# Antibody mutations against a Cyclobacterium SnoaL-like protein

The target is a SnoaL-like domain-containing protein from Cyclobacterium. Its site is a largely helical surface, rich in acidic and polar side chains, and the binder is an antibody Fv. All structures and binding effects here come from computation, not laboratory measurement.

Target: MKKLFTTAILALSILMIYCNDSVKPKNTANEVLDLFVSSVNDKNLDSLNAVFSSKAKIYEQGSVDDSWEHYRDGHLGKEIEEMQEMTFSVEVAESLVNKEMALLQGNYLIKGEMQGQQINSAGLVTLSMQVEEDMRKIVHLQFSRGCK

Starting binder: VH: DVQLQESGPSLVKPSQTLSLTCSVTGDSMGSSSWSWIRKFPGNRLEYMGFVTSSGLALYNPSLKSRISITRDTSKNQYYLDLNSVTTEDTATYYCANSNFKYWGQGTLVTVSA VL: DIVLTQSPATLSVTPGNSVSLSCRASQSVDNSLHWYQQKSHESPRLLIKYATKSLSGIPSRFSGSGSGTDFTLSINSVETEDFGMYFCQQGNLSPTTFGGGTKLEIK

Predicted starting complex, target first:
């Protein structure tokens, strides 16, 4: 009787402490976004390894990359390598942030030159973040080019 | 064409603050991220940290409480402050962009009594 | 921190011969392994990024291979301008770390 109740009480106390303390991240959603945008502008795929969850999903114009590694080594890596004088920006229109999750919605703009052609692409972007090991990371990224 | 140049003292006494400046030309500080790296005697390289276009600084944990990296976009400069230096901080200090494609020439800083 | 072990520490070669420089990571760094050349009194020069991708303007005699923990920089037909230090660097896990270097010198 005493050992069973003592074990159950201790287990509940551990769960309650864990739930109260383990979720606050060391970084903010805005810091993750800043690092994402600056890393793309710097053509620095290595700093993006710290920004994305390994399980991130990236959606673009009806295509999906099922992991950060696939997106990094494929589409993103090629565009960063080929784009000259690239600038990338995100303007957040709406955000919903708590200690466990963040959702940022807004507009993106990419300018640059690729194979002698001027690039000026604008559209919508959505980023979702979750906390992994005390750090917020991007788990979902979606781009959609504007209609014209 | 991006160019970086380090400037600052070549001799610093123990317990003082080492302060260096990186001047950037050919790019805007407000659109890029910039790093500090040092090379010790014996050719060991150490990444120190960087500052983003918005002023967010990220540091190597080995330097955590001693390091500060800041910027002044109006002067197109960014700075390294390393507090409480010892002779073990004697190194050649480089500024570089965050993907390490562009490097300054490096400046040797000796920490000696 | 991820330790990068470069070998050999010094490599003596006669110009015209080919060499391979090794970099071994203490744990997987996927393809986030980069190679630099540093000549005396110069800053590092990025040669190969992401294990195999040469930068524009790098002579074709330089090539990189490997993934995970074992990486190689190959120099086919070494030229006199190639002598100097070579470093590997990983960016997969924070903090970014560098190898101890390989000195390539004339035999």
């Amino acid at each position: 009787m005493k050992k069973l109740f003592t074990t159950a009480i201790l287990a509940l106390s551990i769960l309650m402490i864990y739930c109260n303390d383990s979720v606050k991240p060391k970084n903010t959603a805005n810091e993750v976004l800043d690092l994402f945008v600056s890393s793309v502008n710097d053509k620095n795929l290595d700093s993006l390894n710290a920004v994305f969850s390994s399980k991130a999903k990236i959606y673009e114009q009806g295509s999906v990359d099922d992991s950060w590694e696939h997106y990094r080594d494929g589409h993103l890596g090629k565009e960063i390598e080929e784009m000259q004088e690239m600038t990338f920006s995100v303007e957040v229109a709406e955000s919903l942030v708590n200690k466990e999750m963040a959702l940022l919605q807004g507009n993106y703009l990419i300018k640059g030159e690729m194979q002698g052609q001027q690039i000026n692409s604008a559209g919508l972007v959505t980023l979702s973040m979750q906390v992994e090991e005390d750090m917020r990371k991007i788990v979902h990224l979606q781009f959609s080019r504007g209609c014209k | 064409d991006v160019q970086l140049q380090e400037s600052g003292p070549s001799l610093v006494k123990p317990s003082q603050t080492l302060s260096l400046t990186c001047s950037v030309t050919g790019d805007s500080m407000g659109s890029s991220s910039w790093s500090w790296i040092r090379k010790f005697p014996g050719n060991r390289l150490e990444y120190m940290g960087f500052v983003t276009s918005s002023g967010l600084a990220l540091y190597n944990p080995s330097l955590k409480s001693r390091i500060s990296i800041t910027r002044d976009t109006s002067k197109n400069q960014y700075y390294l402050d390393l507090n409480s230096v010892t002779t073990e901080d004697t190194a050649t200090y480089y500024c570089a962009n965050s993907n390490f494609k562009y490097w300054g020439q490096g400046t040797l800083v000796t920490v000696s009594a | 921190d991820i330790v990068l072990t470069q070998s050999p520490a010094t490599l003596s070669v006669t110009p015209g011969n080919s060499v391979s420089l090794s970099c071994r990571a203490s744990q997987s760094v996927d393809n986030s392994l980069h190679w630099y050349q540093q000549k005396s009194h110069e800053s590092p020069r990025l040669l190969i990024k992401y294990a195999t991708k040469s930068l524009s303007g790098i002579p074709s005699r330089f090539s990189g291979s490997g993934s995970g923990t074992d990486f190689t920089l190959s120099i086919n037909s070494v030229e006199t301008e190639d002598f100097g230090m070579y470093f590997c660097q990983q960016g997969n896990l924070s903090p970014t770390t560098f190898g101890g270097g390989t000195k390539l010198e004339i035999k």

Numbering runs sequentially along each chain, without an antibody numbering scheme. Each candidate is compared with the parent, the best design so far.

## Heavy-chain isoleucine in place of Ser31 and alanine in place of Ser53

Ser31, in CDR-H1, grazes target Asn41 and Asp42; Ser53, in CDR-H2, grazes target Asp34 and Ser38. Does this candidate retain, exceed or fall short of the parent's binding?

Prediction: It exceeds it and becomes the parent. Ile31 packs against target Asn41 and Thr87, Ala53 makes no steady contact, and heavy-chain Leu56 gains packing against target Asp34. Isoleucine's larger nonpolar surface may explain the gain, though neither mutation is tested alone.

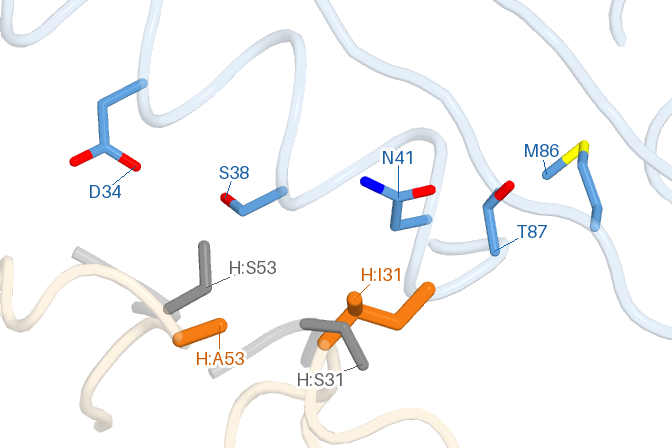
Heavy-chain Ile31 and Ala53 near target Asp34, Ser38, Asn41 and Thr87, with old side chains gray, new ones orange and target residues blue. In every panel, a dashed line is a polar contact in that particular model; the text follows the consensus of the predictions, so the two can differ.

## Heavy-chain glycine in place of Ser32; light-chain serine in place of Thr52

Ser32 brushes target Asp42, while Thr52 has no steady contact. Would you regret ordering this candidate?

Prediction: Probably; binding worsens, so the parent stays. The new residues touch the target much as before, but heavy-chain Ile31 loses its packing against target Thr87. A shift in CDR-H1 is possible, though the responsible mutation is unclear.

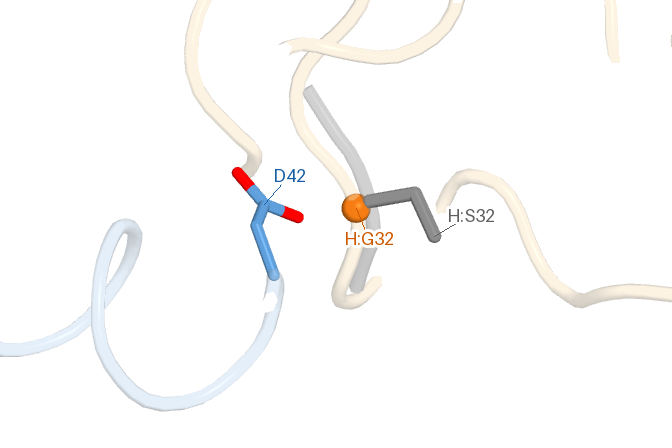
Heavy-chain glycine in place of Ser32, near target Asp42.

## Heavy-chain asparagine in place of Ile31 and histidine in place of Thr52; light-chain glutamine in place of Asn31 and arginine in place of Gly91

Ile31 packs against target Asn41 and Thr87; Thr52 hydrogen-bonds to target Asp34 and rests against Ser38. Asn31 skims target Arg72 and Asp73, and Gly91 skims target Asp46 and Asn49. Are these mutations harmful or helpful?

Prediction: Very harmful, and they are dropped. The complex cannot be placed reliably. Lost packing, or crowding by histidine or arginine, could be responsible.

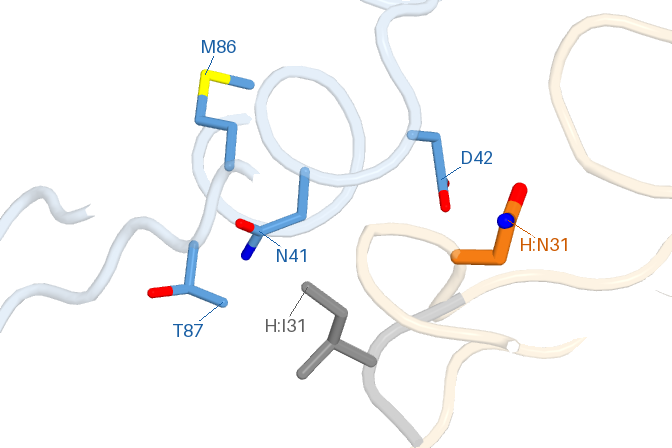
Heavy-chain asparagine in place of Ile31, overlaid on the parent's pose near target Asn41 and Thr87.

## Heavy-chain glycines in place of Ser32 and Ser98

Ser32 brushes target Asp42. Ser98, in CDR-H3, hydrogen-bonds to target Asp42 and Asn44, also reaching Asn44 through its backbone. What outcome would you anticipate?

Prediction: Essentially no change, so the parent stays. Gly98 keeps the backbone bond, suggesting the hydroxyl is dispensable, and Gly32 lightly touches target Ser38, Asn41 and Asp42. Heavy-chain Thr52 gains some packing, while heavy-chain Leu58 and Asn99 lose some.

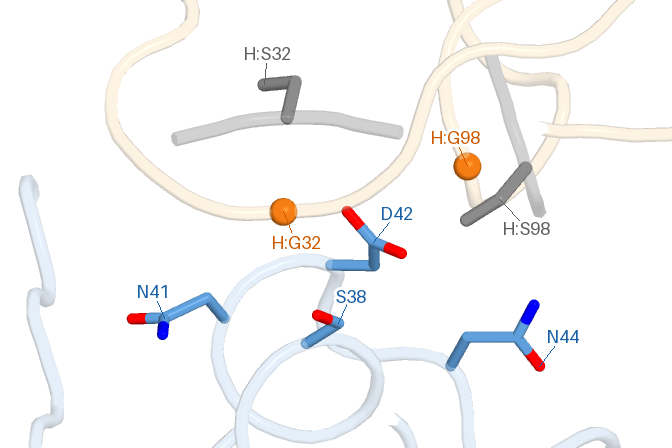
Heavy-chain Gly32 and Gly98 near target Ser38, Asn41, Asp42 and Asn44.

## Heavy-chain tyrosine in place of Phe50 and phenylalanine in place of Leu56

In CDR-H2, Phe50 packs against target Leu35, and Leu56 against target Glu31 and Asp34. Is there any binding benefit?

Prediction: None; the pair is a liability and is dropped. Tyr50 only grazes target Leu35 and Ser47, and Phe56 keeps only Glu31. The added hydroxyl may suit the nonpolar Leu35 poorly, or the rigid ring at 56 may fit less snugly.

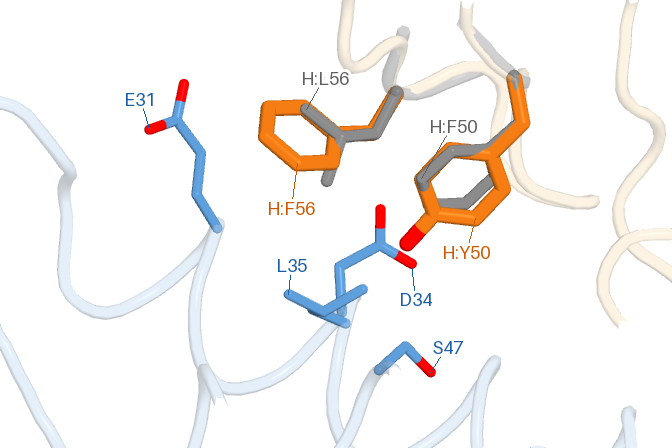
Heavy-chain Tyr50 and Phe56 near target Glu31, Asp34, Leu35 and Ser47.

## Heavy-chain glycine in place of Ser33, leucine in place of Thr52 and tyrosine in place of Leu56; light-chain glutamate in place of Gly91

Ser33 hydrogen-bonds to target Asp42 through side chain and backbone. Thr52 bonds to target Asp34, Leu56 packs against target Glu31 and Asp34, and Gly91 skims target Asp46 and Asn49. Is this binder better, worse or equivalent?

Prediction: Far worse, with no dependable pose, so the parent stays. Removing hydroxyls that serve target aspartates may hurt, as may placing glutamate near target Asp46.

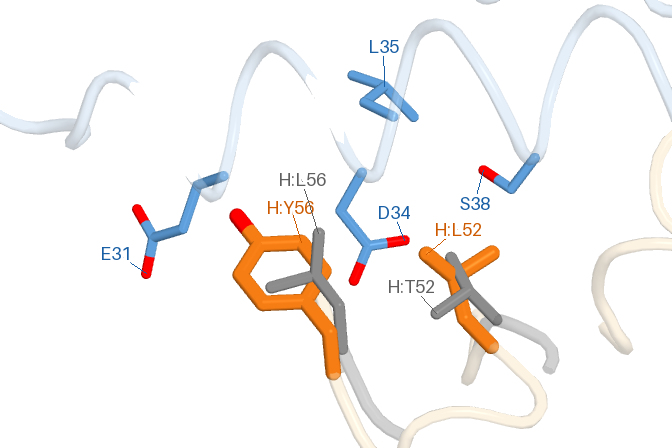
Heavy-chain Leu52 and Tyr56, overlaid on the parent's pose near target Glu31, Asp34, Leu35 and Ser38.

## Heavy-chain arginine in place of Asn99; light-chain arginine in place of His34

Asn99 hydrogen-bonds to the backbone of target Asp42 and packs against Asn44. His34 hydrogen-bonds to target Asp46. Does this candidate retain, exceed or fall short of the parent's binding?

Prediction: It falls far short and is discarded. No convincing complex emerges. Positive charge complements an acidic site, but arginine may be too long for these close contacts.

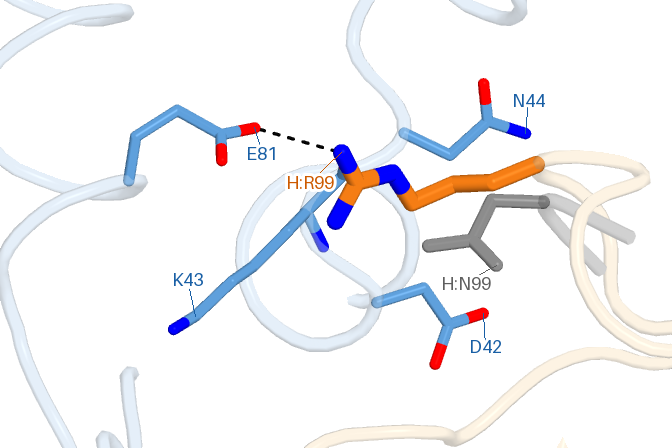
Heavy-chain arginine in place of Asn99, with target Asp42, Lys43, Asn44 and Glu81.

## Heavy-chain aspartate in place of Ser33 and valine in place of Ser54; light-chain arginine in place of Gly91 and histidine in place of Asn92

Ser33 and Ser54 hydrogen-bond to target Asp42 and Asp34, respectively. In CDR-L3, Gly91 skims target Asp46, and both it and Asn92 brush target Asn49. Would you regret ordering this one?

Prediction: Very likely; binding is much worse, and the parent stays. The pose is uncertain. Asp33 could repel target Asp42, although the other mutations may contribute.

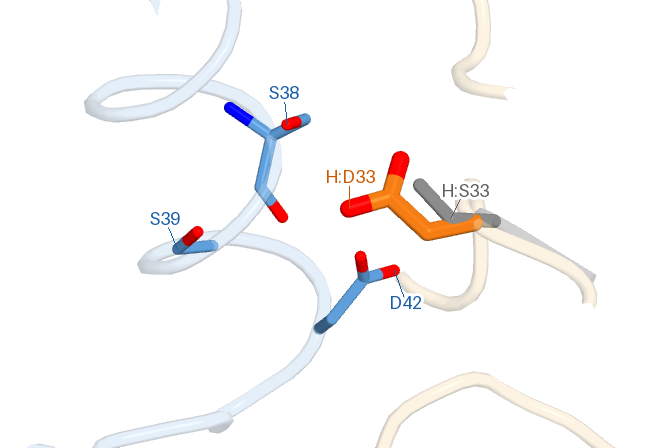
Heavy-chain aspartate in place of Ser33, overlaid on the parent's pose near target Ser38, Ser39 and Asp42.

## Light-chain lysines in place of Ser32 and His34

Both CDR-L1 residues hydrogen-bond to target Asp46, and Ser32 also bonds to target Asn49. Do the lysines harm or help the complex?

Prediction: They harm it greatly and are dropped. With no reliable pose, one inference is that long, flexible side chains cannot reproduce these short-range bonds.

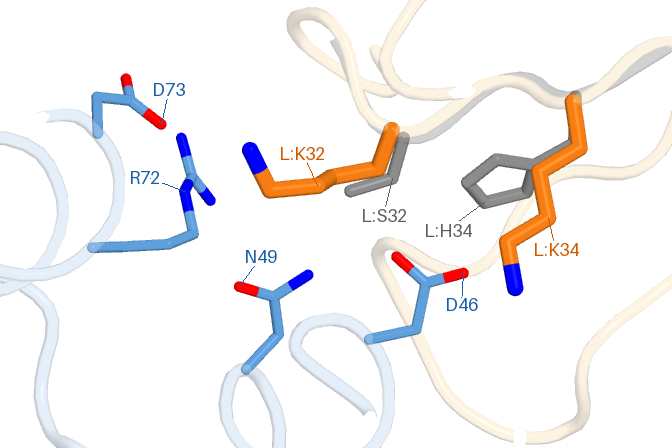
Light-chain Lys32 and Lys34, overlaid on the parent's pose near target Asp46, Asn49, Arg72 and Asp73.

## Heavy-chain glycine in place of Ser32; light-chain arginine in place of Asn92

Ser32 brushes target Asp42, and Asn92 brushes target Asn49. What would you expect for binding?

Prediction: About the same, so the parent stays. Gly32 still brushes Asp42. Arg92 packs against Asn49 but approaches target Arg72, so repulsion may offset the added contact.

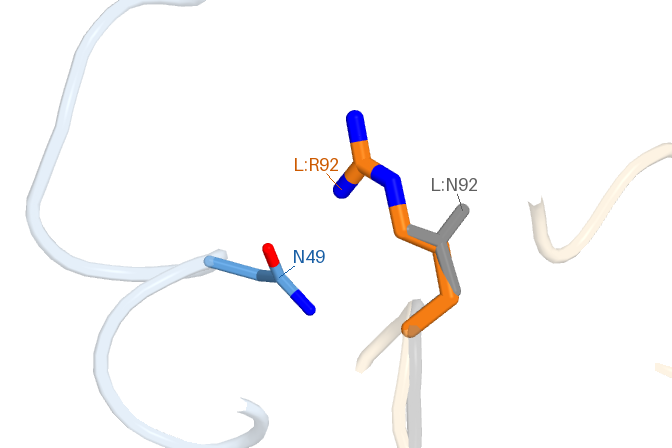
Light-chain arginine in place of Asn92, near target Asn49.

## Heavy-chain isoleucine in place of Ser98; light-chain glycine in place of Tyr50

Ser98 bonds to target Asp42 and Asn44. Tyr50, in CDR-L2, packs against target Leu45 and Asp46 and hydrogen-bonds to Leu45's backbone. Does binding benefit?

Prediction: No, it suffers badly, and the parent stays. The binder finds no settled position. Glycine removes the ring's packing surface, while branched isoleucine may crowd a polar spot.

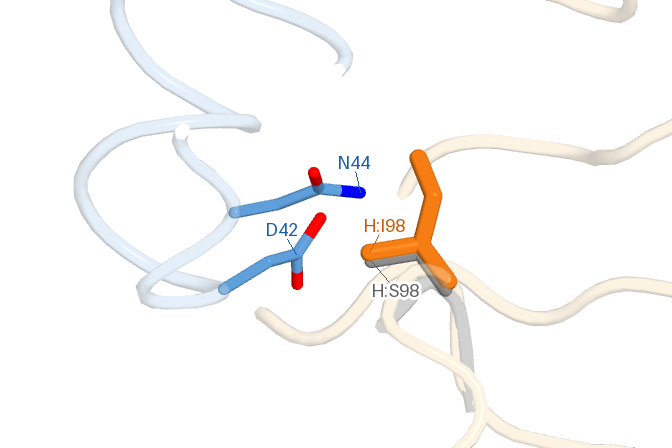
Heavy-chain isoleucine in place of Ser98, overlaid on the parent's pose near target Asp42 and Asn44.

## Heavy-chain asparagine in place of Met29; light-chain lysine in place of Ser32

Met29 packs against target Glu85 and Thr87; Ser32 bonds to target Asp46 and Asn49. Is this binder better, worse or equivalent?

Prediction: Much worse, without a trustworthy pose, and it is discarded. Lys32 recurs in a poor candidate, hinting at limited room, though losing methionine's packing could also matter.

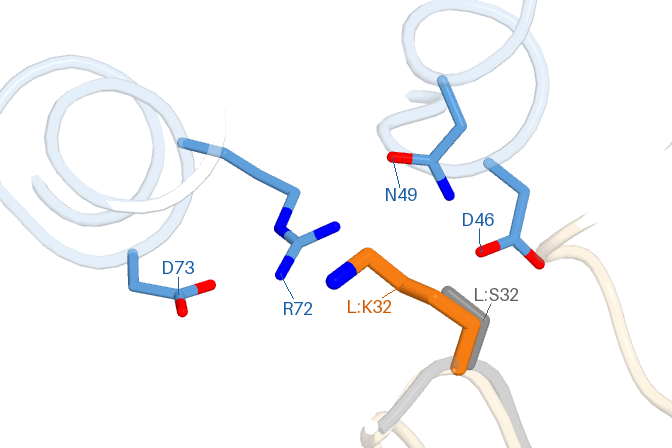
Light-chain lysine in place of Ser32, overlaid on the parent's pose near target Asp46, Asn49, Arg72 and Asp73.

## Light-chain tyrosine in place of Asp30 and isoleucine in place of His34

Asp30 forms a salt bridge with target Arg72 but lies near target Glu69. His34 bonds to target Asp46. Does this candidate retain, exceed or fall short of the parent's binding?

Prediction: It falls far short, so the parent stays. The pose is unresolved. Tyrosine cannot form the salt bridge and isoleucine cannot donate the side-chain bond; either loss might explain it.

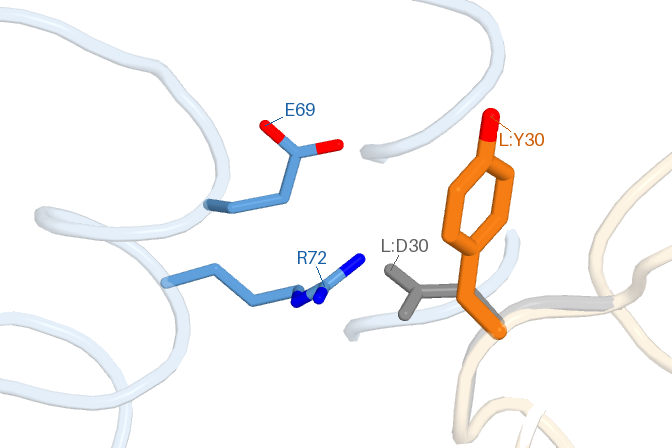
Light-chain tyrosine in place of Asp30, overlaid on the parent's pose near target Glu69 and Arg72.

## Heavy-chain glycine in place of Ser54; light-chain arginine in place of Pro95

Ser54 hydrogen-bonds to target Asp34, while Pro95 has no steady contact. Would you regret ordering this pair?

Prediction: No; binding improves greatly, and this becomes the parent. Gly54 only grazes target Asp34 and Ser38, and Arg95 makes no steady contact. Light-chain Leu93, however, now packs against target Leu35, Ser47 and Ala50. Heavy-chain Leu56 and Leu58 lose some packing, and heavy-chain Ser98 loses its side-chain bond to target Asn44. Replacing proline may let CDR-L3 settle closer, but the mutations' effects cannot be separated.

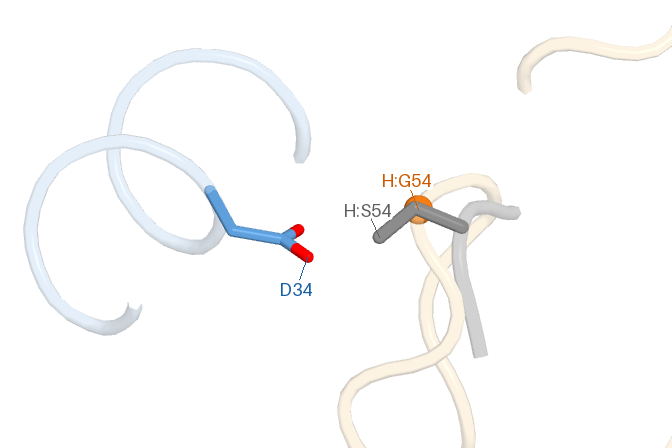
Heavy-chain glycine in place of Ser54, near target Asp34.

## Heavy-chain serine in place of Gly30 and glycines in place of Ser32 and Ser98; light-chain lysine in place of Asn31

Gly30 has no steady contact, Ser32 brushes target Asp42, Ser98 bonds to target Asp42 and Asn44, and Asn31 skims target Arg72. Are these mutations harmful or helpful?

Prediction: Helpful, and all are carried forward. Ser30 and Lys31 make no steady contact, Gly32 grazes target Ser38, Asn41 and Asp42, and Gly98 keeps its backbone bond to Asn44. Heavy-chain Thr52 gains packing against target Asp34. These contacts do not clearly explain the gain; the glycine pair was neutral in the earlier parent.

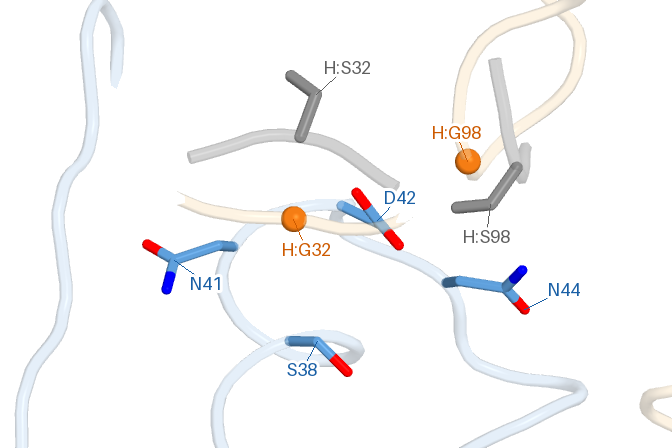
Heavy-chain Gly32 and Gly98 near target Ser38, Asn41, Asp42 and Asn44.

## What the target wants

That last candidate is the best overall, with a confidently modelled interface and far better predicted binding than the start.

Final binder: VH: DVQLQESGPSLVKPSQTLSLTCSVTGDSMSIGSWSWIRKFPGNRLEYMGFVTAGGLALYNPSLKSRISITRDTSKNQYYLDLNSVTTEDTATYYCANGNFKYWGQGTLVTVSA VL: DIVLTQSPATLSVTPGNSVSLSCRASQSVDKSLHWYQQKSHESPRLLIKYATKSLSGIPSRFSGSGSGTDFTLSINSVETEDFGMYFCQQGNLSRTTFGGGTKLEIK

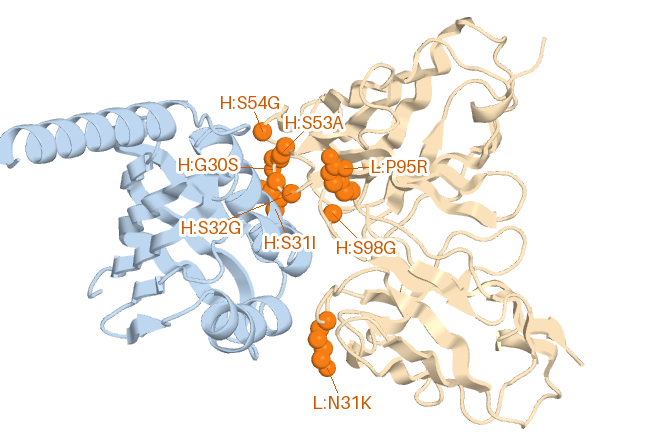
The final complex, with the target pale blue, the binder pale orange and side chains that differ from the start as orange spheres.

The predictions favor compact hydrogen-bond donors facing the target's aspartates: heavy-chain Thr52 at Asp34, heavy-chain Ser33 at Asp42, and light-chain Ser32 and His34 at Asp46. Heavy-chain Asn99 bonds to the backbone of target Asp42, while heavy-chain position 98 appears to need only its own backbone to hold target Asn44. Light-chain Asp30 and Lys49 supply opposite charges for target Arg72 and Glu81.

They also favor nonpolar or aromatic packing: heavy-chain Phe50 and light-chain Leu93 at target Leu35, heavy-chain Ile31 at target Asn41 and Thr87, heavy-chain Leu56 at target Glu31, and light-chain Tyr50 at target Leu45.

They disfavor long basic side chains in place of the compact donors, acids facing target aspartates, bulk at light-chain position 91, and removal of the light-chain Tyr50 ring. Because every candidate combines mutations, each warning about a single position remains an inference.